The target is a TIGR04076 family protein from Actinomycetes, and the binder is an 80-residue minibinder.

Target sequence: MSTDSGSPAMVGPTPRVRVQIDRADAPRCGARVGDYVVIDETGMSTNGKPFCPNALAAVLPCLGTRQMPLPADDWLLRKPYFLCPHVEENVVITLMPEMEGSGTTGAAS

Starting binder sequence: QSKLARLFRFIRKRFKKNKGRLSKKDIKEYLSMFDELVNSPADRRDFERLLKRLSKMPPSQKSEGMNQLRSFLNYVALNQ

Co-folded model of the target and the binder:
Amino acid sequence: MSTDSGSPAMVGPTPRVRVQIDRADAPRCGARVGDYVVIDETGMSTNGKPFCPNALAAVLPCLGTRQMPLPADDWLLRKPYFLCPHVEENVVITLMPEMEGSGTTGAAS
Amino acid sequence: QSKLARLFRFIRKRFKKNKGRLSKKDIKEYLSMFDELVNSPADRRDFERLLKRLSKMPPSQKSEGMNQLRSFLNYVALNQ
């Protein structure tokens, strides 16, 4: 299946991801650039700061897919920018791997 | 962006009318419409991949699949 039609190599899984506010011109929900939540197999965590639920909702449909193996050229691996549902606020969110003792730096396997 | 948002709403409306079914004919039509709005082979391939995935999803996952399609089209619009 994975070799069908000369498909590119698969990347992942990436179970640990960071959802982060990249831009927030006029946020109503208190979103601030740099606010983040880390999501992994056990749940969500922040560094003790709140995170805007509407910004989180923008990425949730793609969360599971982003955490699973994907073709190396998938849009979710290239520039996974998301727009908050309140478009007039221009709140942009990223969904990126979180590099904490896994896959890329601590990969003993 | 507003043109890609209209494309999404068109697809969602037809998808709902067809009770969550997405035919090969539908996919070809949506790709043609996408080609009029976006000149990017990589984005076209991603769009086609998402449509084919949606067509194969079980009914319990169809709503999530539509939301993934919306997220993708928003991504394309942001990068135009």
């Amino acid at each position: 299946m994975s070799t069908d039609s000369g498909s590119p190599a698969m990347v992942g899984p990436t179970p640990r991801v960071r959802v982060q506010i990249d831009r927030a011109d006029a946020p109503r929900c208190g979103a601030r650039v740099g606010d983040y939540v880390v999501i992994d197999e056990t749940g969500m965590s922040t560094n003790g700061k709140p995170f805007c639920p509407n910004a989180l909702a923008a990425v949730l449909p793609c969360l599971g897919t982003r955490q699973m193996p994907l073709p190396a050229d998938d849009w979710l691996l290239r520039k996974p920018y998301f727009l908050c549902p309140h478009v007039e606020e221009n709140v942009v969110i990223t969904l990126m791997p979180e590099m904490e003792g896994s896959g890329t730096t601590g990969a003993a396997s | 962006q507003s043109k890609l948002a209209r494309l999404f709403r068109f697809i969602r409306k037809r998808f709902k009318k067809n009770k969550g079914r997405l035919s090969k004919k539908d996919i070809k039509e949506y790709l043609s419409m996408f080609d009029e709005l976006v000149n990017s082979p990589a984005d076209r391939r991603d769009f086609e991949r998402l449509l084919k995935r949606l067509s194969k999803m079980p009914p319990s996952q169809k709503s999530e699949g539509m939301n993934q399609l919306r997220s993708f089209l928003n991504y394309v619009a942001l990068n135009q």

Every structure and every outcome on this page comes from computation; nothing here has been measured.

## Variant 1: positions 42 and 75

With alanine 42 to leucine and tyrosine 75 to tryptophan introduced, the predicted affinity of the binder for the target falls. In the starting design, Ala42 on helix 3 makes only marginal contact with the target's Arg78, while Tyr75 on helix 4 lies against the target's Lys79. The model gives neither new side chain a reliable position, so the contacts leave the drop unexplained, and the two mutations cannot be told apart. The starting design remains the running best.

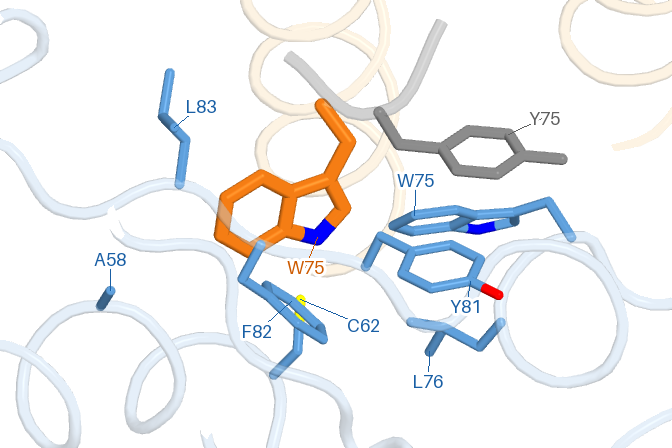
Close-up of tyrosine 75 to tryptophan, old side chain gray and new one orange, with target residues in blue including Trp75, Tyr81 and Phe82. Dashes in these pictures mark polar contacts in a single prediction; only those that persist from model to model count as bonds in the text.

## Variant 2: positions 71 and 75

Carrying serine 71 to tryptophan and tyrosine 75 to tryptophan, the complex with the target is predicted to be less stable than the running best. Both residues sit on helix 4, where Ser71 touches the target's Phe82 and Tyr75 touches its Lys79. Neither tryptophan is placed with confidence. Two large rings arriving together may be more bulk than this surface accepts, though that is only an inference. The starting design still stands.

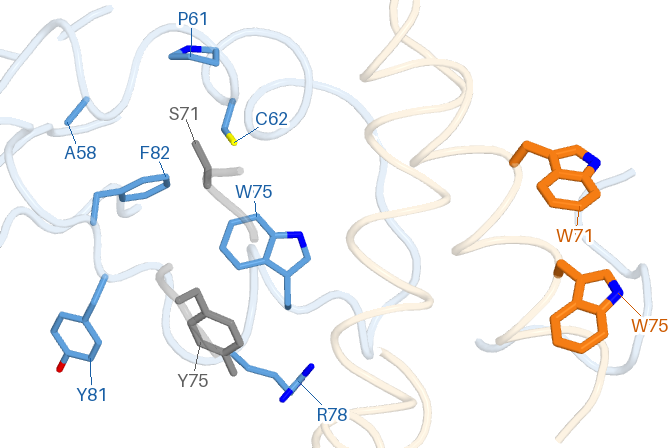
Close-up of serine 71 to tryptophan and tyrosine 75 to tryptophan, laid onto the earlier design's pose, with target residues including Pro61, Cys62 and Phe82.

## Variant 3: positions 43 and 71

Aspartate 43 to tryptophan and serine 71 to isoleucine on the binder: predicted affinity increases relative to the running best. Asp43, on helix 3, has no steady target contact, and Trp43 only grazes the target's Arg78. Ile71 does more: it keeps Ser71's contact with Phe82 and adds the target's Pro61 and Cys62. Elsewhere, the binder's Leu78 gains contact with Leu83 of the target, while Tyr75 loses Lys79. The larger nonpolar surface at 71 probably helps, but the pair was tested together. Both mutations are carried forward in the new running best.

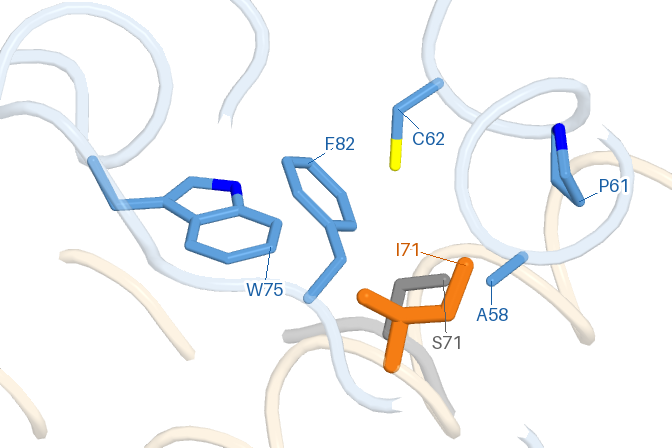
Close-up of serine 71 to isoleucine, with the target's Ala58, Pro61, Cys62, Trp75 and Phe82.

## Variant 4: positions 71 and 75

In the isoleucine 71 to leucine, tyrosine 75 to phenylalanine variant, recognition of the target is predicted to be poorer. Leu71 touches the same target residues as Ile71: Pro61, Cys62 and Phe82. Phe75 keeps Tyr75's contacts with the target's Trp75 and Pro80 and adds Tyr81. On contacts alone nothing is lost, so they do not explain the result. Ile71 and Tyr75 stay.

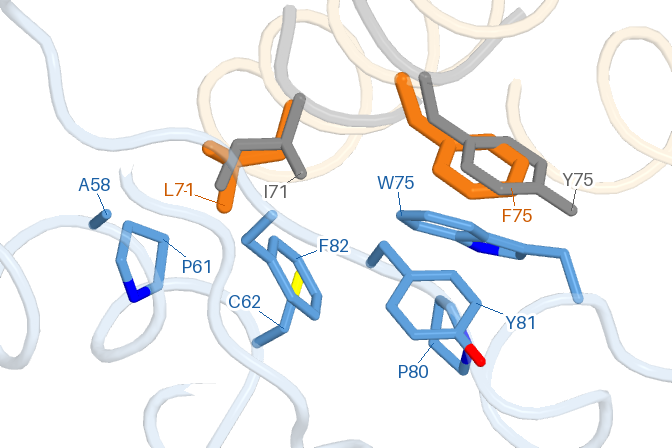
Close-up of isoleucine 71 to leucine and tyrosine 75 to phenylalanine, with target residues including Pro61, Trp75, Pro80 and Phe82.

## Variant 5: positions 68 and 71

Swap in glutamine 68 to threonine and isoleucine 71 to alanine, and the binder ends up, by prediction, much weaker. On helix 4, Gln68 hydrogen-bonds to the target's Thr65 and to the backbone of Pro61, and also lies against Pro61 and Cys62. Ile71 covers Pro61, Cys62 and Phe82. Neither replacement has a trustworthy position. Both are smaller, so lost contact area is a likely factor, with the shares unknown. The running best is unchanged.

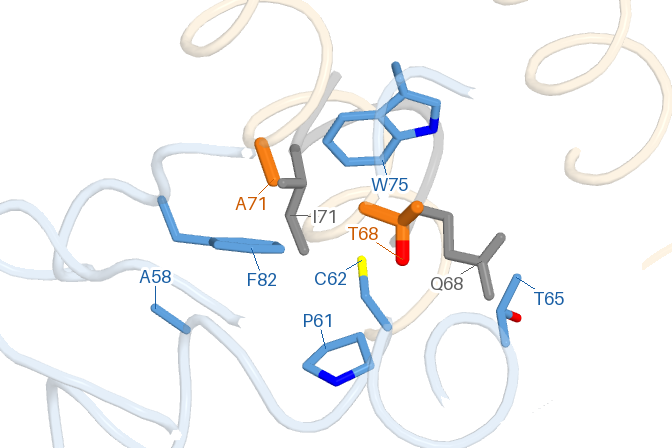
Close-up of glutamine 68 to threonine and isoleucine 71 to alanine, with target residues including Pro61, Cys62, Thr65 and Phe82.

## Variant 6: positions 43 and 53

With tryptophan 43 to phenylalanine and arginine 53 to tyrosine introduced, the predicted affinity falls sharply. Trp43 has little to lose, since it only brushes the target's Arg78. Arg53, also on helix 3, forms a salt bridge with the target's Asp74 and rests against Thr65. Tyrosine carries no positive charge to replace that bridge, which may account for much of the damage, although neither new residue is modelled with confidence. Trp43 and Arg53 are kept.

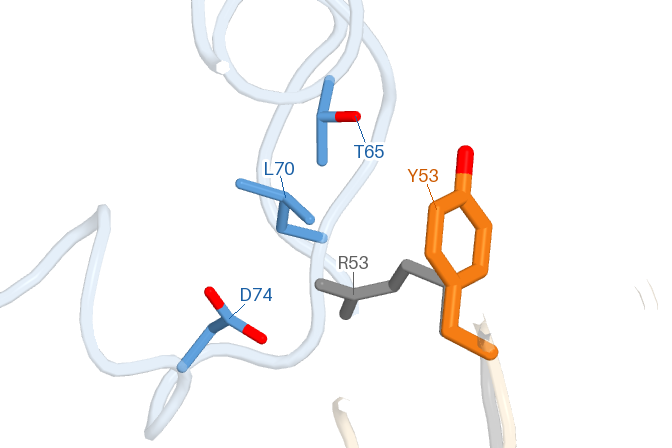
Close-up of arginine 53 to tyrosine, laid onto the earlier design's pose, with the target's Thr65, Leu70 and Asp74.

## Variant 7: positions 49 and 64

Carrying arginine 49 to glutamate and glutamate 64 to asparagine, the complex is predicted to be far less stable than the running best. Arg49 on helix 3 pairs with the target's Asp73 and Asp74 and touches Pro71; Glu64 on helix 4 touches Pro61. No dependable pose exists for either new side chain. The likeliest reason is charge: a glutamate at 49 would face two acidic residues of the target. The running best keeps Arg49 and Glu64.

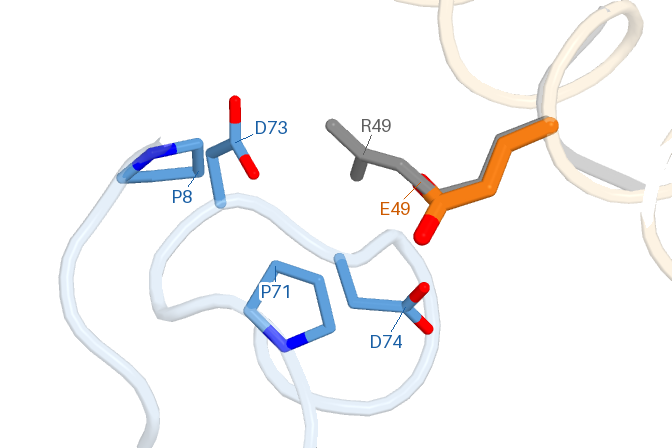
Close-up of arginine 49 to glutamate, laid onto the earlier design's pose, with the target's Pro8, Pro71, Asp73 and Asp74.

## Variant 8: positions 42 and 67

Alanine 42 to leucine and asparagine 67 to glutamine on the binder: predicted affinity increases relative to the running best. Ala42 has no steady contact here, whereas Leu42 lies against the target's Arg78. On helix 4, Gln67 keeps the contact with Pro61 that Asn67 had. The new contact at 42 is a plausible source of the gain, but the test does not separate the two. Both mutations join the new running best.

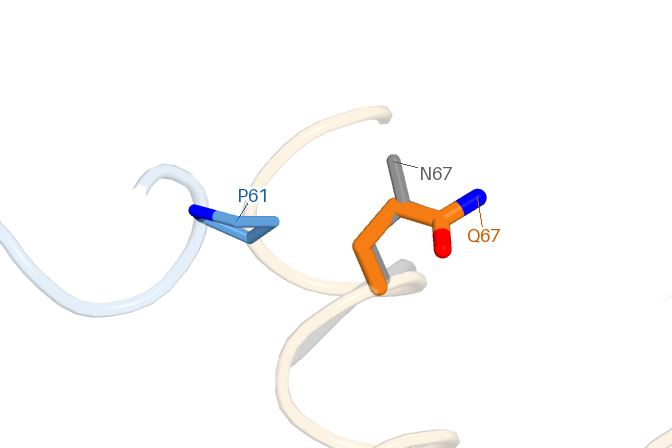
Close-up of asparagine 67 to glutamine, with the target's Pro61.

## Variant 9: positions 53 and 72

In the arginine 53 to lysine, phenylalanine 72 to leucine variant, recognition of the target is predicted to be much poorer. Lys53 is still positive, yet the salt bridge to the target's Asp74 disappears, leaving a hydrogen bond to Thr65. On helix 4, Leu72 still touches the target's Trp75, as Phe72 does, but without an aromatic ring. The missing salt bridge may matter most; the pairing prevents a firm answer. Arg53 and Phe72 remain.

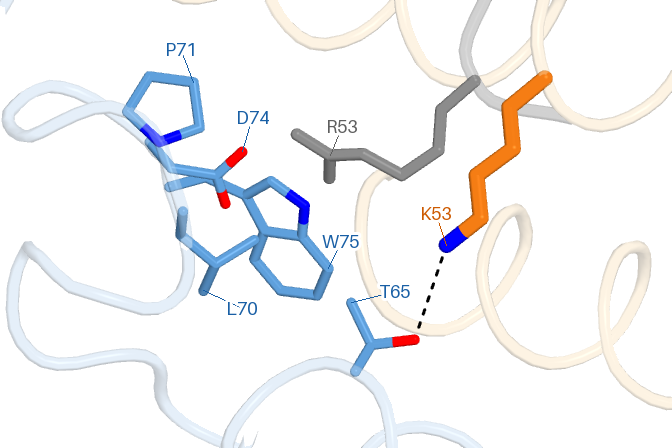
Close-up of arginine 53 to lysine, with target residues including Thr65, Asp74 and Trp75.

## Variant 10: positions 71 and 78

Swap in isoleucine 71 to phenylalanine and leucine 78 to glutamine, and the binder ends up, by prediction, much weaker. Phe71 holds the target's Pro61, Cys62 and Phe82 and adds Ala58. Gln78, near the end of helix 4, still touches Leu83. The contact pattern therefore gives no reason for so large a loss. The running best does not change.

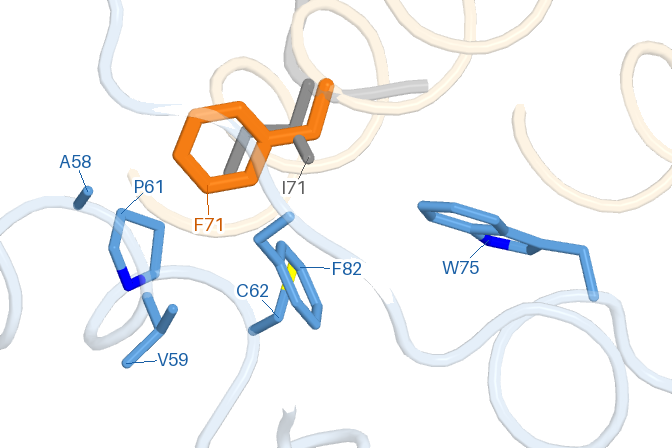
Close-up of isoleucine 71 to phenylalanine, with target residues including Ala58, Pro61, Cys62 and Phe82.

## Variant 11: positions 42 and 71

With leucine 42 to aspartate and isoleucine 71 to serine introduced, the predicted affinity falls sharply. Leu42 lies against the target's Arg78, and Ile71 against Pro61, Cys62 and Phe82. Both replacements are polar, and neither is confidently placed. Giving up two nonpolar side chains at once probably costs contact, even though an aspartate near Arg78 might look attractive on charge. Leu42 and Ile71 are retained.

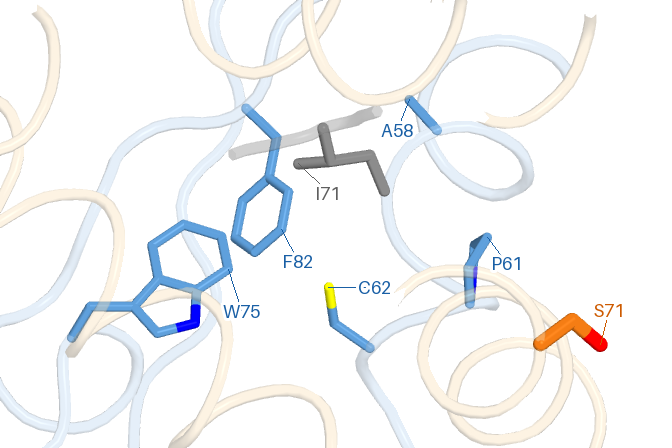
Close-up of isoleucine 71 to serine, laid onto the earlier design's pose, with the target's Ala58, Pro61, Cys62, Trp75 and Phe82.

## Variant 12: positions 50 and 64

Carrying leucine 50 to phenylalanine and glutamate 64 to glutamine, the complex is predicted to be far less stable than the running best. Leu50 on helix 3 sits firmly against the target's Trp75; Phe50, though larger, hardly reaches it. Gln64 keeps Glu64's contact with Pro61 while losing the negative charge. The weakened contact at 50 is the more visible change, but not a proven cause. Leu50 and Glu64 stay.

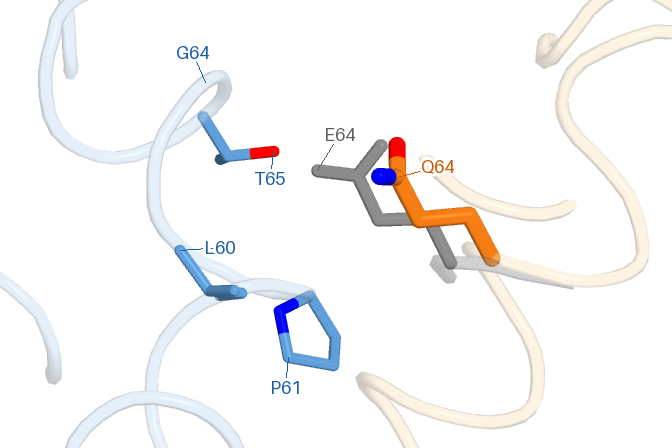
Close-up of glutamate 64 to glutamine, with the target's Leu60, Pro61, Gly64 and Thr65.

## Variant 13: positions 52 and 68

Lysine 52 to arginine and glutamine 68 to leucine on the binder: predicted affinity decreases greatly relative to the running best. Lys52 on helix 3 has no steady target contact. Gln68 hydrogen-bonds to the target's Thr65 and the Pro61 backbone, and touches Cys62. A leucine side chain cannot hydrogen-bond, so losing those bonds is a reasonable suspect, although the model places neither new residue reliably. The running best keeps Lys52 and Gln68.

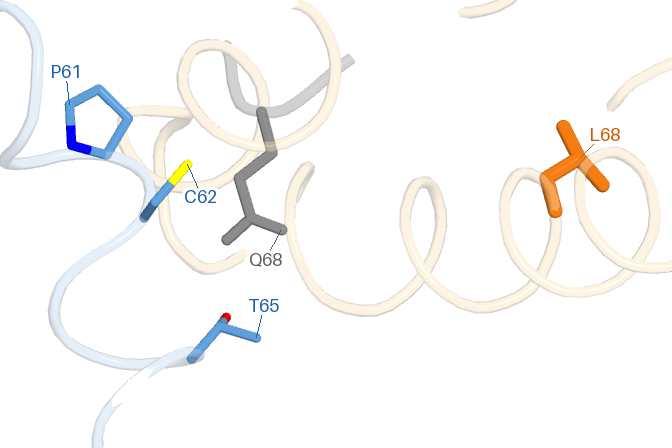
Close-up of glutamine 68 to leucine, laid onto the earlier design's pose, with the target's Pro61, Cys62 and Thr65.

## Variant 14: positions 64 and 72

In the glutamate 64 to glycine, phenylalanine 72 to histidine variant, recognition of the target is predicted to be much poorer. Glu64 touches the target's Pro61 and Phe72 its Trp75. Glycine has no side chain to make such a contact, and histidine is more polar than phenylalanine; either could contribute. Neither position is modelled with confidence, so the balance stays open. Both original residues are kept.

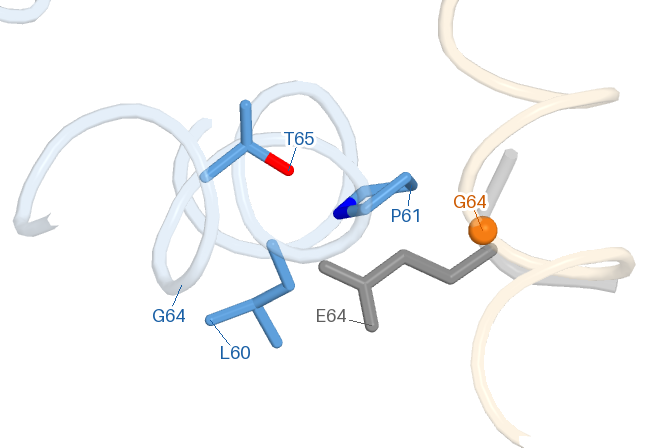
Close-up of glutamate 64 to glycine, with the target's Leu60, Pro61, Gly64 and Thr65.

## Variant 15: position 75

Swap in tyrosine 75 to tryptophan alone, and the binder ends up, by prediction, stronger. Tyr75 touches the target's Pro80 and Tyr81; the binder's Trp75 instead covers the target's Trp75, Lys79 and Pro80. Ile71 also gains contact with the target's Trp75. The broader aromatic surface probably helps. The same mutation sat in two losing pairs earlier, but the residues around it have since changed. It is carried into the new running best.

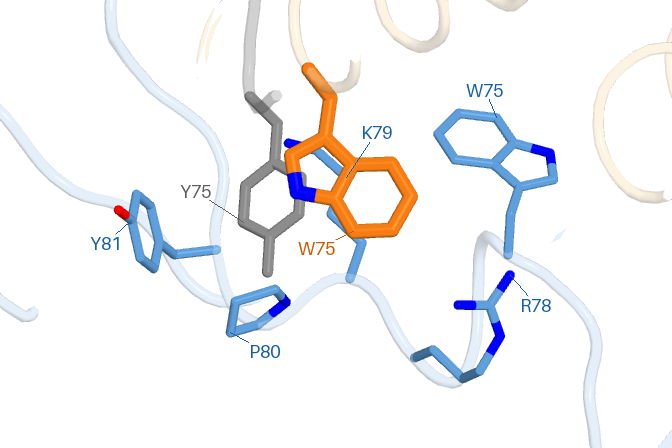
Close-up of tyrosine 75 to tryptophan, with the target's Trp75, Arg78, Lys79, Pro80 and Tyr81.

## Variant 16: positions 46 and 71

With aspartate 46 to serine and isoleucine 71 to serine introduced, the predicted affinity falls. Asp46 on helix 3 forms a salt bridge with the target's Arg78 and touches Trp75; Ser46 manages only a hydrogen bond to Arg78. Ser71 keeps Phe82 but loses Pro61 and Trp75. Binder residues Asn74 and Leu78 gain contact with Leu83, while Arg53 loses Thr65 and the binder's Trp75 loses Lys79. The lost charge pairing and nonpolar contact both fit the decline. Asp46 and Ile71 remain.

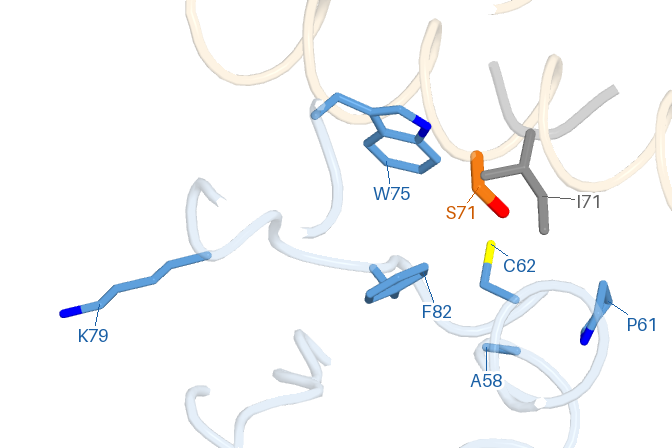
Close-up of isoleucine 71 to serine, with target residues including Pro61, Trp75, Lys79 and Phe82.

## Variant 17: position 46

Carrying aspartate 46 to glutamate, the complex is predicted to be far less stable than the running best. This mutation is alone, so the loss belongs to it. The negative charge that pairs with the target's Arg78 is preserved, but glutamate is longer, and its position is not modelled reliably. The site may tolerate little extra length. Asp46 is kept.

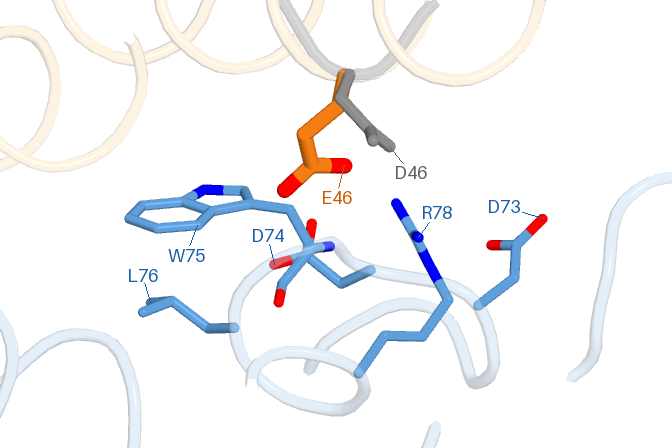
Close-up of aspartate 46 to glutamate, laid onto the earlier design's pose, with the target's Asp73, Asp74, Trp75, Leu76 and Arg78.

## Variant 18: positions 50 and 72

Leucine 50 to phenylalanine and phenylalanine 72 to histidine on the binder: predicted affinity decreases greatly relative to the running best. Leu50 and Phe72 approach the target's Trp75 from helices 3 and 4, and neither replacement has a dependable pose. Disturbing both sides of that contact is a plausible cause, with no way to divide the blame. The running best is unchanged.

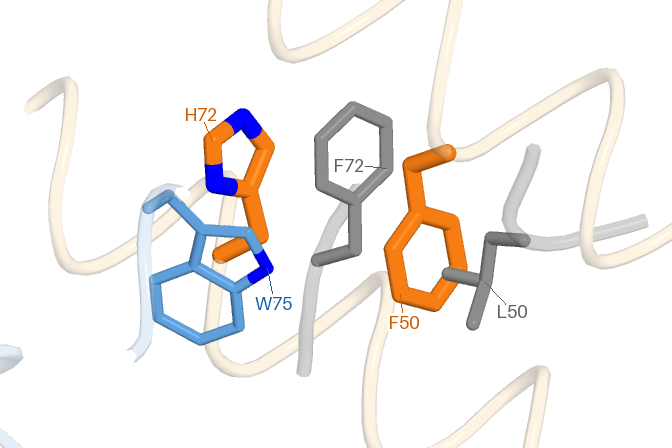
Close-up of phenylalanine 72 to histidine and leucine 50 to phenylalanine, with the target's Trp75.

## The overall best

The overall best is the variant 15 design, predicted to bind far better than the starting design. It carries Leu42, Trp43, Gln67, Ile71 and Trp75.

Final binder sequence: QSKLARLFRFIRKRFKKNKGRLSKKDIKEYLSMFDELVNSPLWRRDFERLLKRLSKMPPSQKSEGMQQLRIFLNWVALNQ

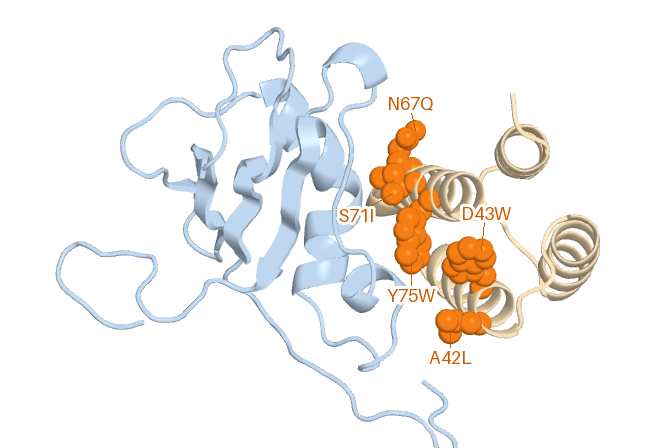
The whole final complex, target pale blue and binder pale orange, with the side chains that differ from the start as orange spheres.

## What this target wants from a binder

The predictions favor a nonpolar helix 4 face with one polar anchor. Position 71 does best as isoleucine, over the target's Pro61, Trp75 and Phe82; serine, alanine, leucine, phenylalanine and tryptophan all appear in losing variants, though always beside another mutation. Phe72 and, from helix 3, Leu50 are best left against the target's Trp75, again on paired evidence. Tryptophan at 75 helps once Ile71 is in place. Gln68 should keep its hydrogen bonds to Thr65 and the Pro61 backbone.

Helix 3 supplies charge. Arg49 and Arg53 suit the acidic Asp73 and Asp74, where a negative or neutral replacement is a poor bet. Arg45 also pairs with Asp73 but was never varied. Asp46 answers the target's Arg78, and the clearest single warning is against lengthening it to glutamate. Leucine at 42 adds a nonpolar contact with Arg78, while the value of Trp43 and Gln67 on their own remains unsettled.